A phenylalanine in a loop, next to an acidic patch and a group of hydrophobic helix residues, marks this site on the target, an anti-sigma factor antagonist from an unclassified Streptomyces.

Target sequence, possibly a single domain: MDITTTAGPGPGHAVMKLAGELDISTVGDIRAALAAAVTAYRQVVIDLGDLSFCDCSGIGALVAAKNSAARRGTHLTVRNIPDHLARLLHITGTPLPATPGTSLTIGGAAHHFPQGTAA

The starting design is a 94-residue minibinder: SSFDKKFLKKLGIKVYVFDKKGKKVKNVLNGKPSEEDLKEVKKALEAFQESLILDDEDYPVIINWSDNAEKFMKKVKEKPEIYKGKKIIIVSDQ

Computed backbone of the complex, before any changes:
């Protein structure tokens, strides 16, 4: 897992690129990096274009970052959500930050639990 | 199957696979979907949602997407203690 934070464009802005695997084994470092960025910048863009894997602990880290940003008045957006994460967000019905209607801005990942029946 | 069922059983790991649309559930260890398996998956998803609402970092279940079982088994074999006793839900790419 590689975390790259680049200041800009413009003052108080940062782009944080997460590359590789965001999962239960890497999530601690990711949570720390997100918390630092939300504290240091007024606007944070999280770029997931090179994210190769994500599990629910990774989703939890993103939700926590969005919640923290909201509490501080930091604008946080997510871009380049890969298909595998979009599907995971869909099936888990993931809200942000604990509001059921809140979704990640990019990828249109509105939430709902699937109502499947065992076949 | 690419799942190492003996290894999963030894660690008390339960694996459920959703199909691409999230409609069907398969229990990797016993092969046949059941109402009990569906109830367990729904319970795990609800527990995850509750952890998000409470901002709780201790997730009782691991939910991920995987394009194949081999990649998942490699992760489990590399760090088995993280996965021991967990309910794992995989969203299939088929």
């Amino acid at each position: 897992m590689d975390i790259t934070t680049t200041a800009g464009p413009g003052p108080g802005h940062a782009v944080m690129k997460l590359a590789g695997e965001l999962d239960i084994s890497t999530v601690g470092d990711i949570r720390a990096a997100l918390a630092a960025a939300v504290t240091a910048y007024r606007q944070v863009v999280i770029d997931l274009g090179d994210l190769s894997f994500c599990d629910c602990s990774g989703i939890g880290a993103l939700v926590a970052a969005k919640n923290s940003a909201a509490r501080r008045g930091t604008h946080l957006t997510v871009r380049n959500i890969p298909d595998h994460l979009a599907r995971l967000l869909h099936i888990t019905g993931t809200p942000l930050p604990a509001t059921p209607g809140t979704s990640l801005t990019i990828g249109g990942a509105a939430h709902h639990f699937p109502q499947g029946t065992a076949a | 199957s690419s799942f190492d069922k003996k290894f999963l059983k030894k660690l008390g790991i339960k694996v459920y696979v959703f199909d691409k649309k999230g409609k069907k559930v398969k229990n990797v260890l016993n092969g046949k979907p059941s109402e009990e398996d569906l109830k367990e998956v729904k319970k795990a998803l609800e527990a995850f949602q509750e952890s998000l609402i409470l901002d709780d970092e201790d997730y009782p279940v691991i939910i991920n997407w995987s394009d194949n079982a081999e990649k998942f088994m490699k992760k489990v074999k590399e760090k088995p203690e993280i996965y021991k006793g967990k309910k794992i839900i995989i969203v299939s790419d088929q």

Every structure here, and every verdict on whether binding rises, falls or holds, comes from computation rather than measurement. Each variant is made from the best design so far, the parent, and compared with it. Substitutions are always in the binder.

## Variant 1: position 49

Problem: What does p.Gln49Asn do in helix 2?

Solution: It underperforms in silico. Gln49 hydrogen-bonds to the backbone of target Thr92, whereas asparagine only grazes Thr92 and Thr94. The shorter amide probably cannot reach.

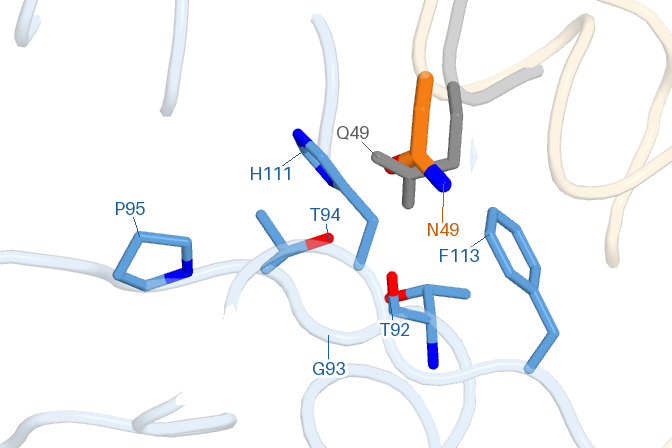
p.Gln49Asn near target Thr92 and Thr94, with the old side chain gray, the new one orange and target residues blue. Each close-up shows one of several predicted models, with close polar atoms joined by dashes; the text goes by what most predictions agree on, which may be fewer bonds.

## Variant 2: positions 22, 38, 48 and 62

Problem: How do p.Gly22Trp, p.Leu38Gln, p.Phe48Ser and p.Ile62Pro fare together?

Solution: They are expected to hurt badly, and no reliable pose emerges. Serine removes the ring resting on target Cys56, Ile59 and Thr92, and proline may distort strand 3, but no single cause is isolated.

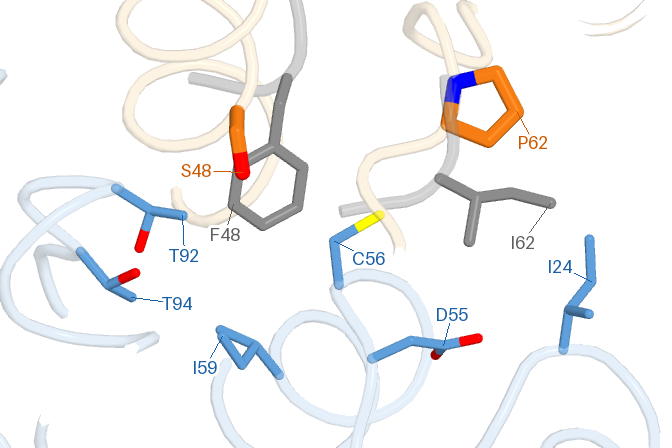
p.Ile62Pro and p.Phe48Ser, overlaid on the parent's pose near target Cys56, Ile59 and Thr92.

## Variant 3: position 72

Problem: What follows from p.Phe72Leu in helix 3?

Solution: The variant outperforms in silico and becomes the parent. Neither side chain touches the target steadily, but the pose shifts: binder Asn64 hydrogen-bonds to the backbone of target Cys54, and binder Trp65 engages target Arg87. The benefit appears indirect.

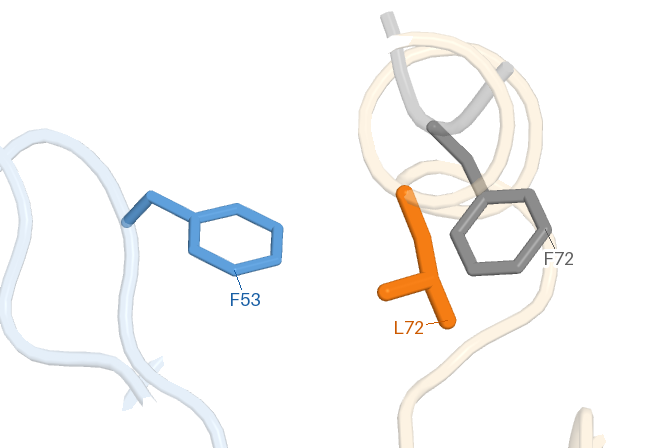
p.Phe72Leu near target Phe53.

## Variant 4: position 63

Problem: How does strand 3 respond to p.Ile63Arg?

Solution: Predicted binding falls sharply. Isoleucine packs against target Cys56, Leu88 and Thr92. Arginine lies against Phe53 and Asp55 instead, in a shifted pose lacking the contacts just gained. The largely nonpolar patch probably suits a charge poorly.

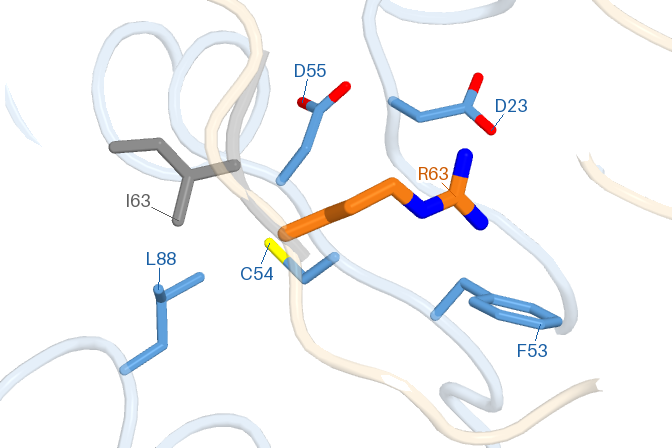
p.Ile63Arg near target Phe53, Asp55 and Leu88, with the old binder overlaid on the new pose.

## Variant 5: position 65

Problem: What about p.Trp65Glu, in the same strand?

Solution: It is expected to help and is carried forward. Tryptophan lies against target Arg87 and Ile91 and hydrogen-bonds to the Arg87 backbone. Glutamate keeps packing on Arg87 and forms a salt bridge with it, so complementary charge seems worth more than bulk.

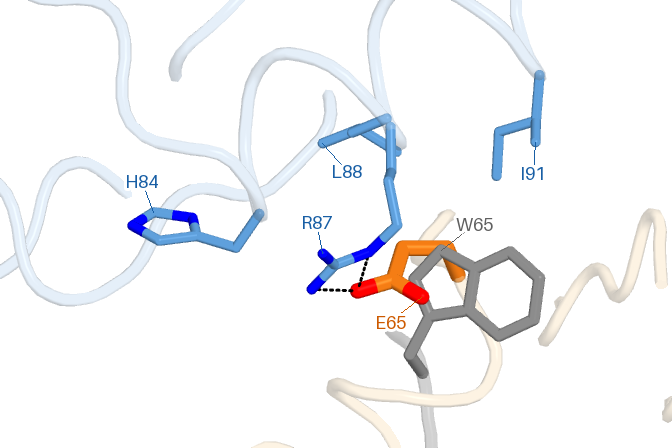
p.Trp65Glu near target Arg87 and Ile91.

## Variant 6: position 68

Problem: Does p.Asn68Gln in helix 3 make a difference?

Solution: It roughly ties in silico, so the parent stays. Glutamine keeps asparagine's contact with target Phe53 and adds hydrogen bonds to His84 and the backbone of Ser52 and Cys54. Binder Asn64 loses its bond to Cys54, so gains and losses may cancel.

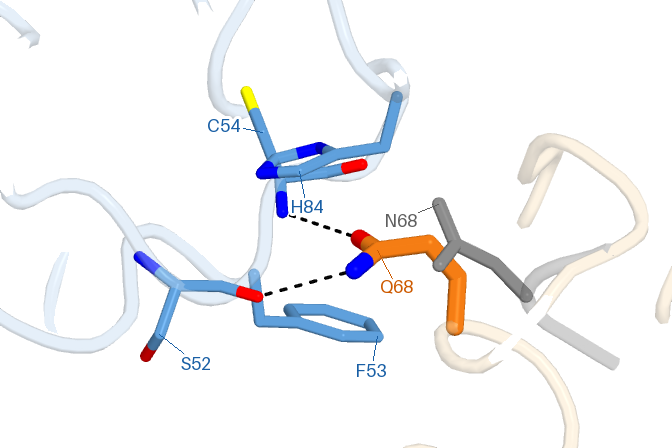
p.Asn68Gln among target Ser52, Phe53, Cys54 and His84.

## Variant 7: position 63

Problem: What happens with p.Ile63Lys?

Solution: The variant underperforms severely in silico, with no dependable pose to inspect. Like arginine, lysine puts a positive charge where isoleucine meets target Cys56, again suggesting a need for a nonpolar side chain.

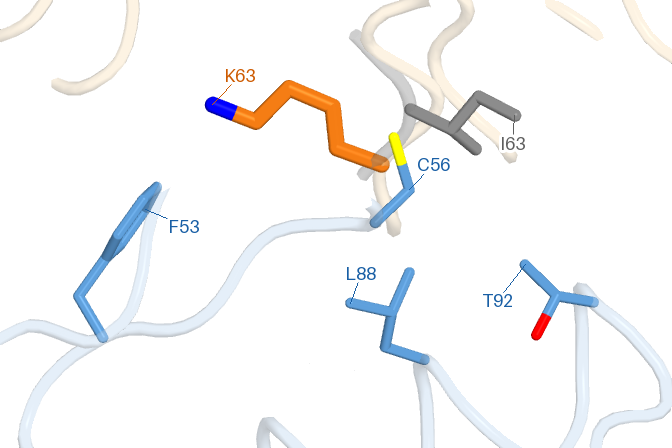
p.Ile63Lys, overlaid on the parent's pose near target Cys56, Leu88 and Thr92.

## Variant 8: position 53

Problem: How does p.Ile53Met fare in helix 2?

Solution: It is expected to hurt. Isoleucine packs against target Phe113, while methionine finds no lasting partner, perhaps because it is more flexible. Binder Asp55 also trades its salt bridge with target Arg31 for one with Arg71.

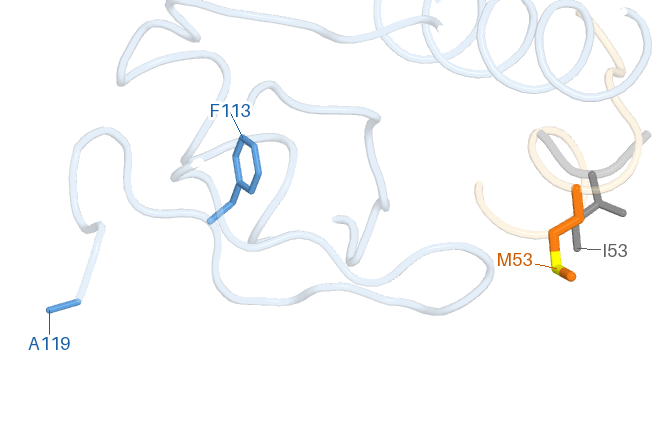
p.Ile53Met near target Phe113.

## Variant 9: position 50

Problem: What does p.Glu50Pro do to the same helix?

Solution: A large loss of binding is predicted. Glutamate has no steady target contact. Proline touches target Val63 and Thr94, but the pose moves, and binder Gln49 and Leu52 lose their holds on Thr92 and Val63. Proline, lacking a backbone NH, probably disturbs the helix.

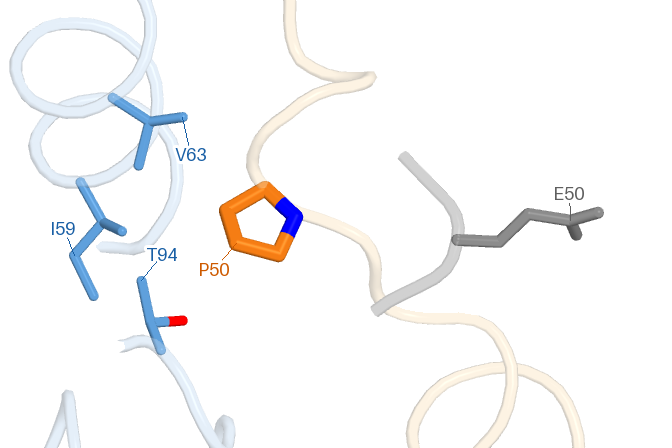
p.Glu50Pro near target Val63 and Thr94, with the old binder overlaid on the new pose.

## Variant 10: positions 49, 57, 71 and 91

Problem: What comes of combining p.Gln49Tyr, p.Glu57Trp, p.Lys71Trp and p.Val91Ile?

Solution: The combination falls far behind in silico. Tyr49 still bonds to target Thr92, and binder Ile91 still meets target Ile91. Trp57 forfeits the salt bridge to target Arg31, while Trp71 exchanges a bond to Ser52 for one to Glu21. The added bulk may drive the accompanying pose shift, but blame cannot be assigned.

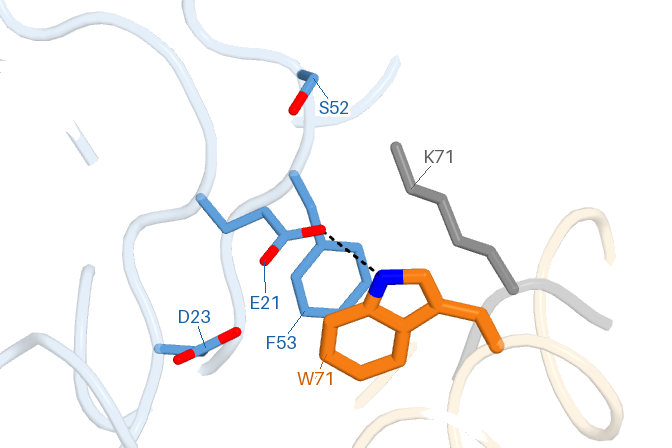
p.Lys71Trp near target Glu21, Asp23, Ser52 and Phe53.

## Variant 11: position 20

Problem: Does the loop substitution p.Lys20Arg matter?

Solution: Predicted binding is about unchanged, and the parent stays. Lysine hydrogen-bonds to the backbone of target Ile91, whereas arginine packs against that residue. Either long, basic side chain seems acceptable.

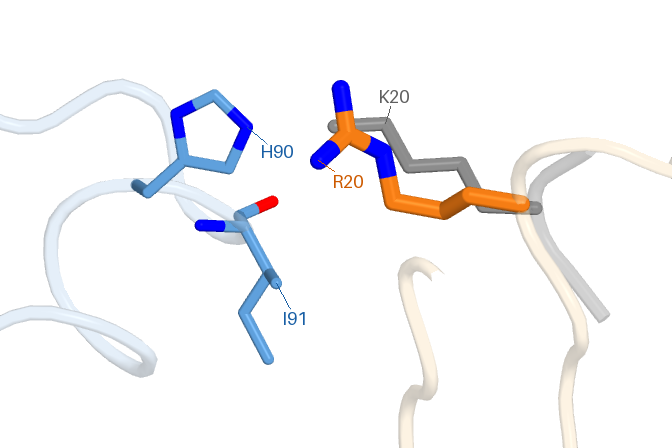
p.Lys20Arg near target His90 and Ile91.

## Variant 12: position 64

Problem: What is the effect of p.Asn64Asp in strand 3?

Solution: It underperforms in silico. Aspartate swaps the hydrogen bond to the backbone of target Cys54 for a salt bridge with Arg87, and binder Glu65 stops packing on that arginine. The new acid may compete with Glu65 or sit too near target Asp55.

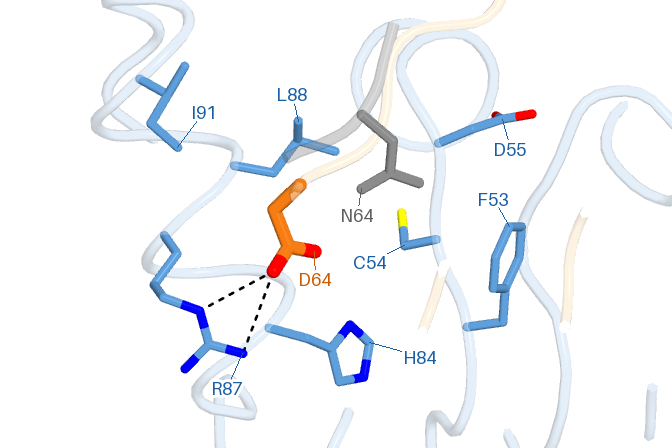
p.Asn64Asp near target Cys54, Asp55 and Arg87.

## Variant 13: position 62

Problem: How does strand 3 take p.Ile62Ala?

Solution: The substitution is expected to hurt. Isoleucine rests on target Ile24, while alanine makes no steady contact. A methyl group is probably too small to span the gap.

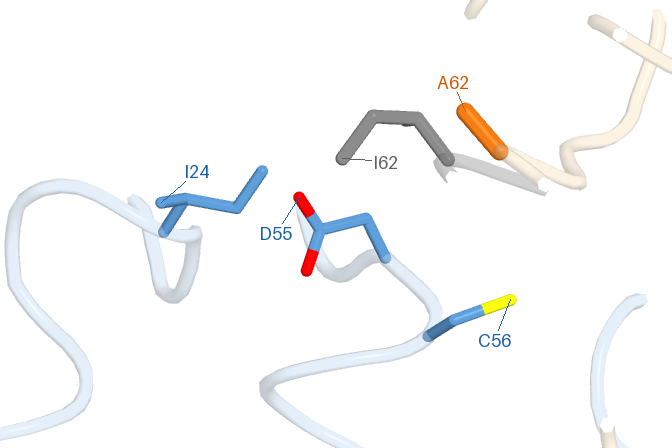
p.Ile62Ala near target Ile24, Asp55 and Cys56.

## Variant 14: positions 52, 62, 64 and 72

Problem: Where do p.Leu52Trp, p.Ile62Leu, p.Asn64Arg and p.Leu72Ala lead together?

Solution: They underperform heavily in silico and yield no trustworthy pose. In the parent, these positions meet target Val63, Ile24, Cys54 and Phe53, respectively. Tryptophan might crowd the interface and alanine leave a gap, but the effects cannot be separated.

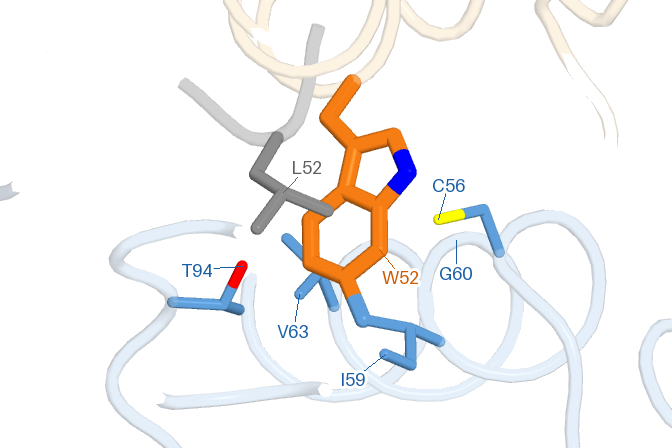
p.Leu52Trp near target Ile59, Gly60 and Val63.

## Variant 15: position 62

Problem: What does p.Ile62Val do?

Solution: Binding is predicted to weaken. Valine loses target Ile24 and only brushes Asp55 and Cys56. It keeps isoleucine's branching, so, as with alanine, reach seems to be what is missing.

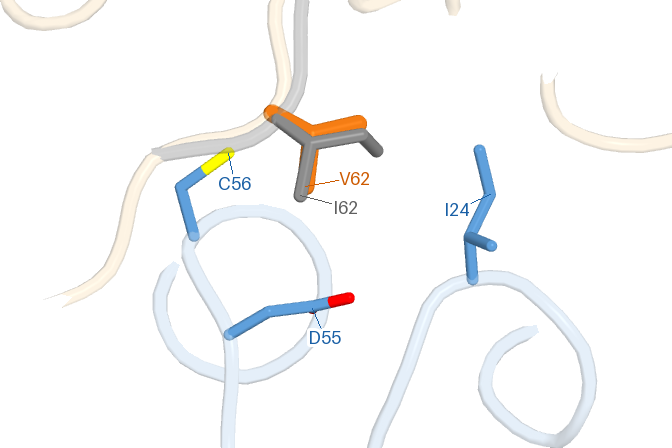
p.Ile62Val near target Ile24, Asp55 and Cys56.

## Variant 16: positions 64, 68, 91 and 94

Problem: How do p.Asn64Val, p.Asn68Gln, p.Val91Ala and p.Gln94Asn fare together?

Solution: The set outperforms in silico and is kept. Val64 packs against target Phe53 and Asp55, while Gln68 meets Phe53 and His84 and takes over the bond to the Cys54 backbone. Ala91 still touches target Ile91, and position 94 remains without steady contact. Since p.Asn68Gln alone was neutral, it may cooperate with Val64, though no substitution can claim the credit.

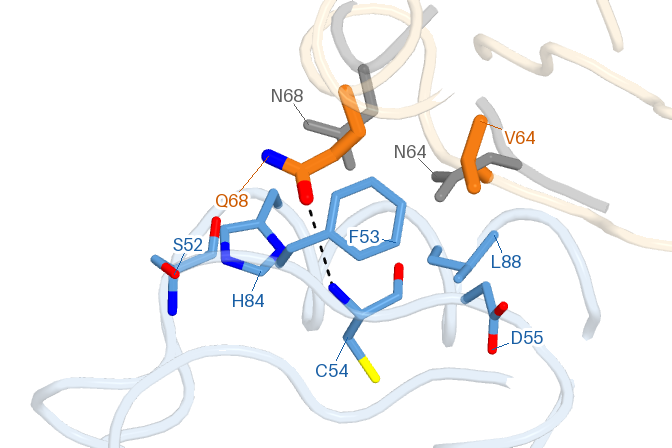
p.Asn64Val and p.Asn68Gln near target Phe53, Cys54, Asp55 and His84.

## What the predictions favor

The best design is variant 16: SSFDKKFLKKLGIKVYVFDKKGKKVKNVLNGKPSEEDLKEVKKALEAFQESLILDDEDYPVIIVESDQAEKLMKKVKEKPEIYKGKKIIIASDN

It carries p.Phe72Leu, p.Trp65Glu, p.Asn64Val, p.Asn68Gln, p.Val91Ala and p.Gln94Asn. It far outperforms the start in silico, with a confidently modelled interface.

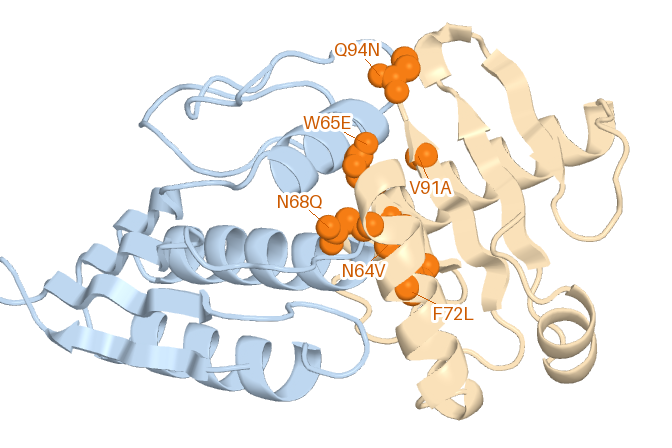
The final complex, with the target pale blue, the binder pale orange and side chains that differ from the start as orange spheres.

The predictions favor a nonpolar center, with binder Phe48 and Ile63 on target Cys56, Leu52 on Val63, and a side chain with the reach of Ile62 on Ile24. Binder Val64, Gln68, Lys71 and Leu72 gather around target Phe53, and glutamine at binder position 49 reaches the Thr92 backbone.

Around that center, they favor matched charges: binder Glu65 and Asp67 with target Arg87, binder Asp55 with Arg31, and binder Lys75 with Glu21 and Asp23.

In the binder, they argue against positive charge at 63, aspartate at 64, smaller side chains at 62, asparagine at 49, methionine at 53 and proline at 50 in helix 2.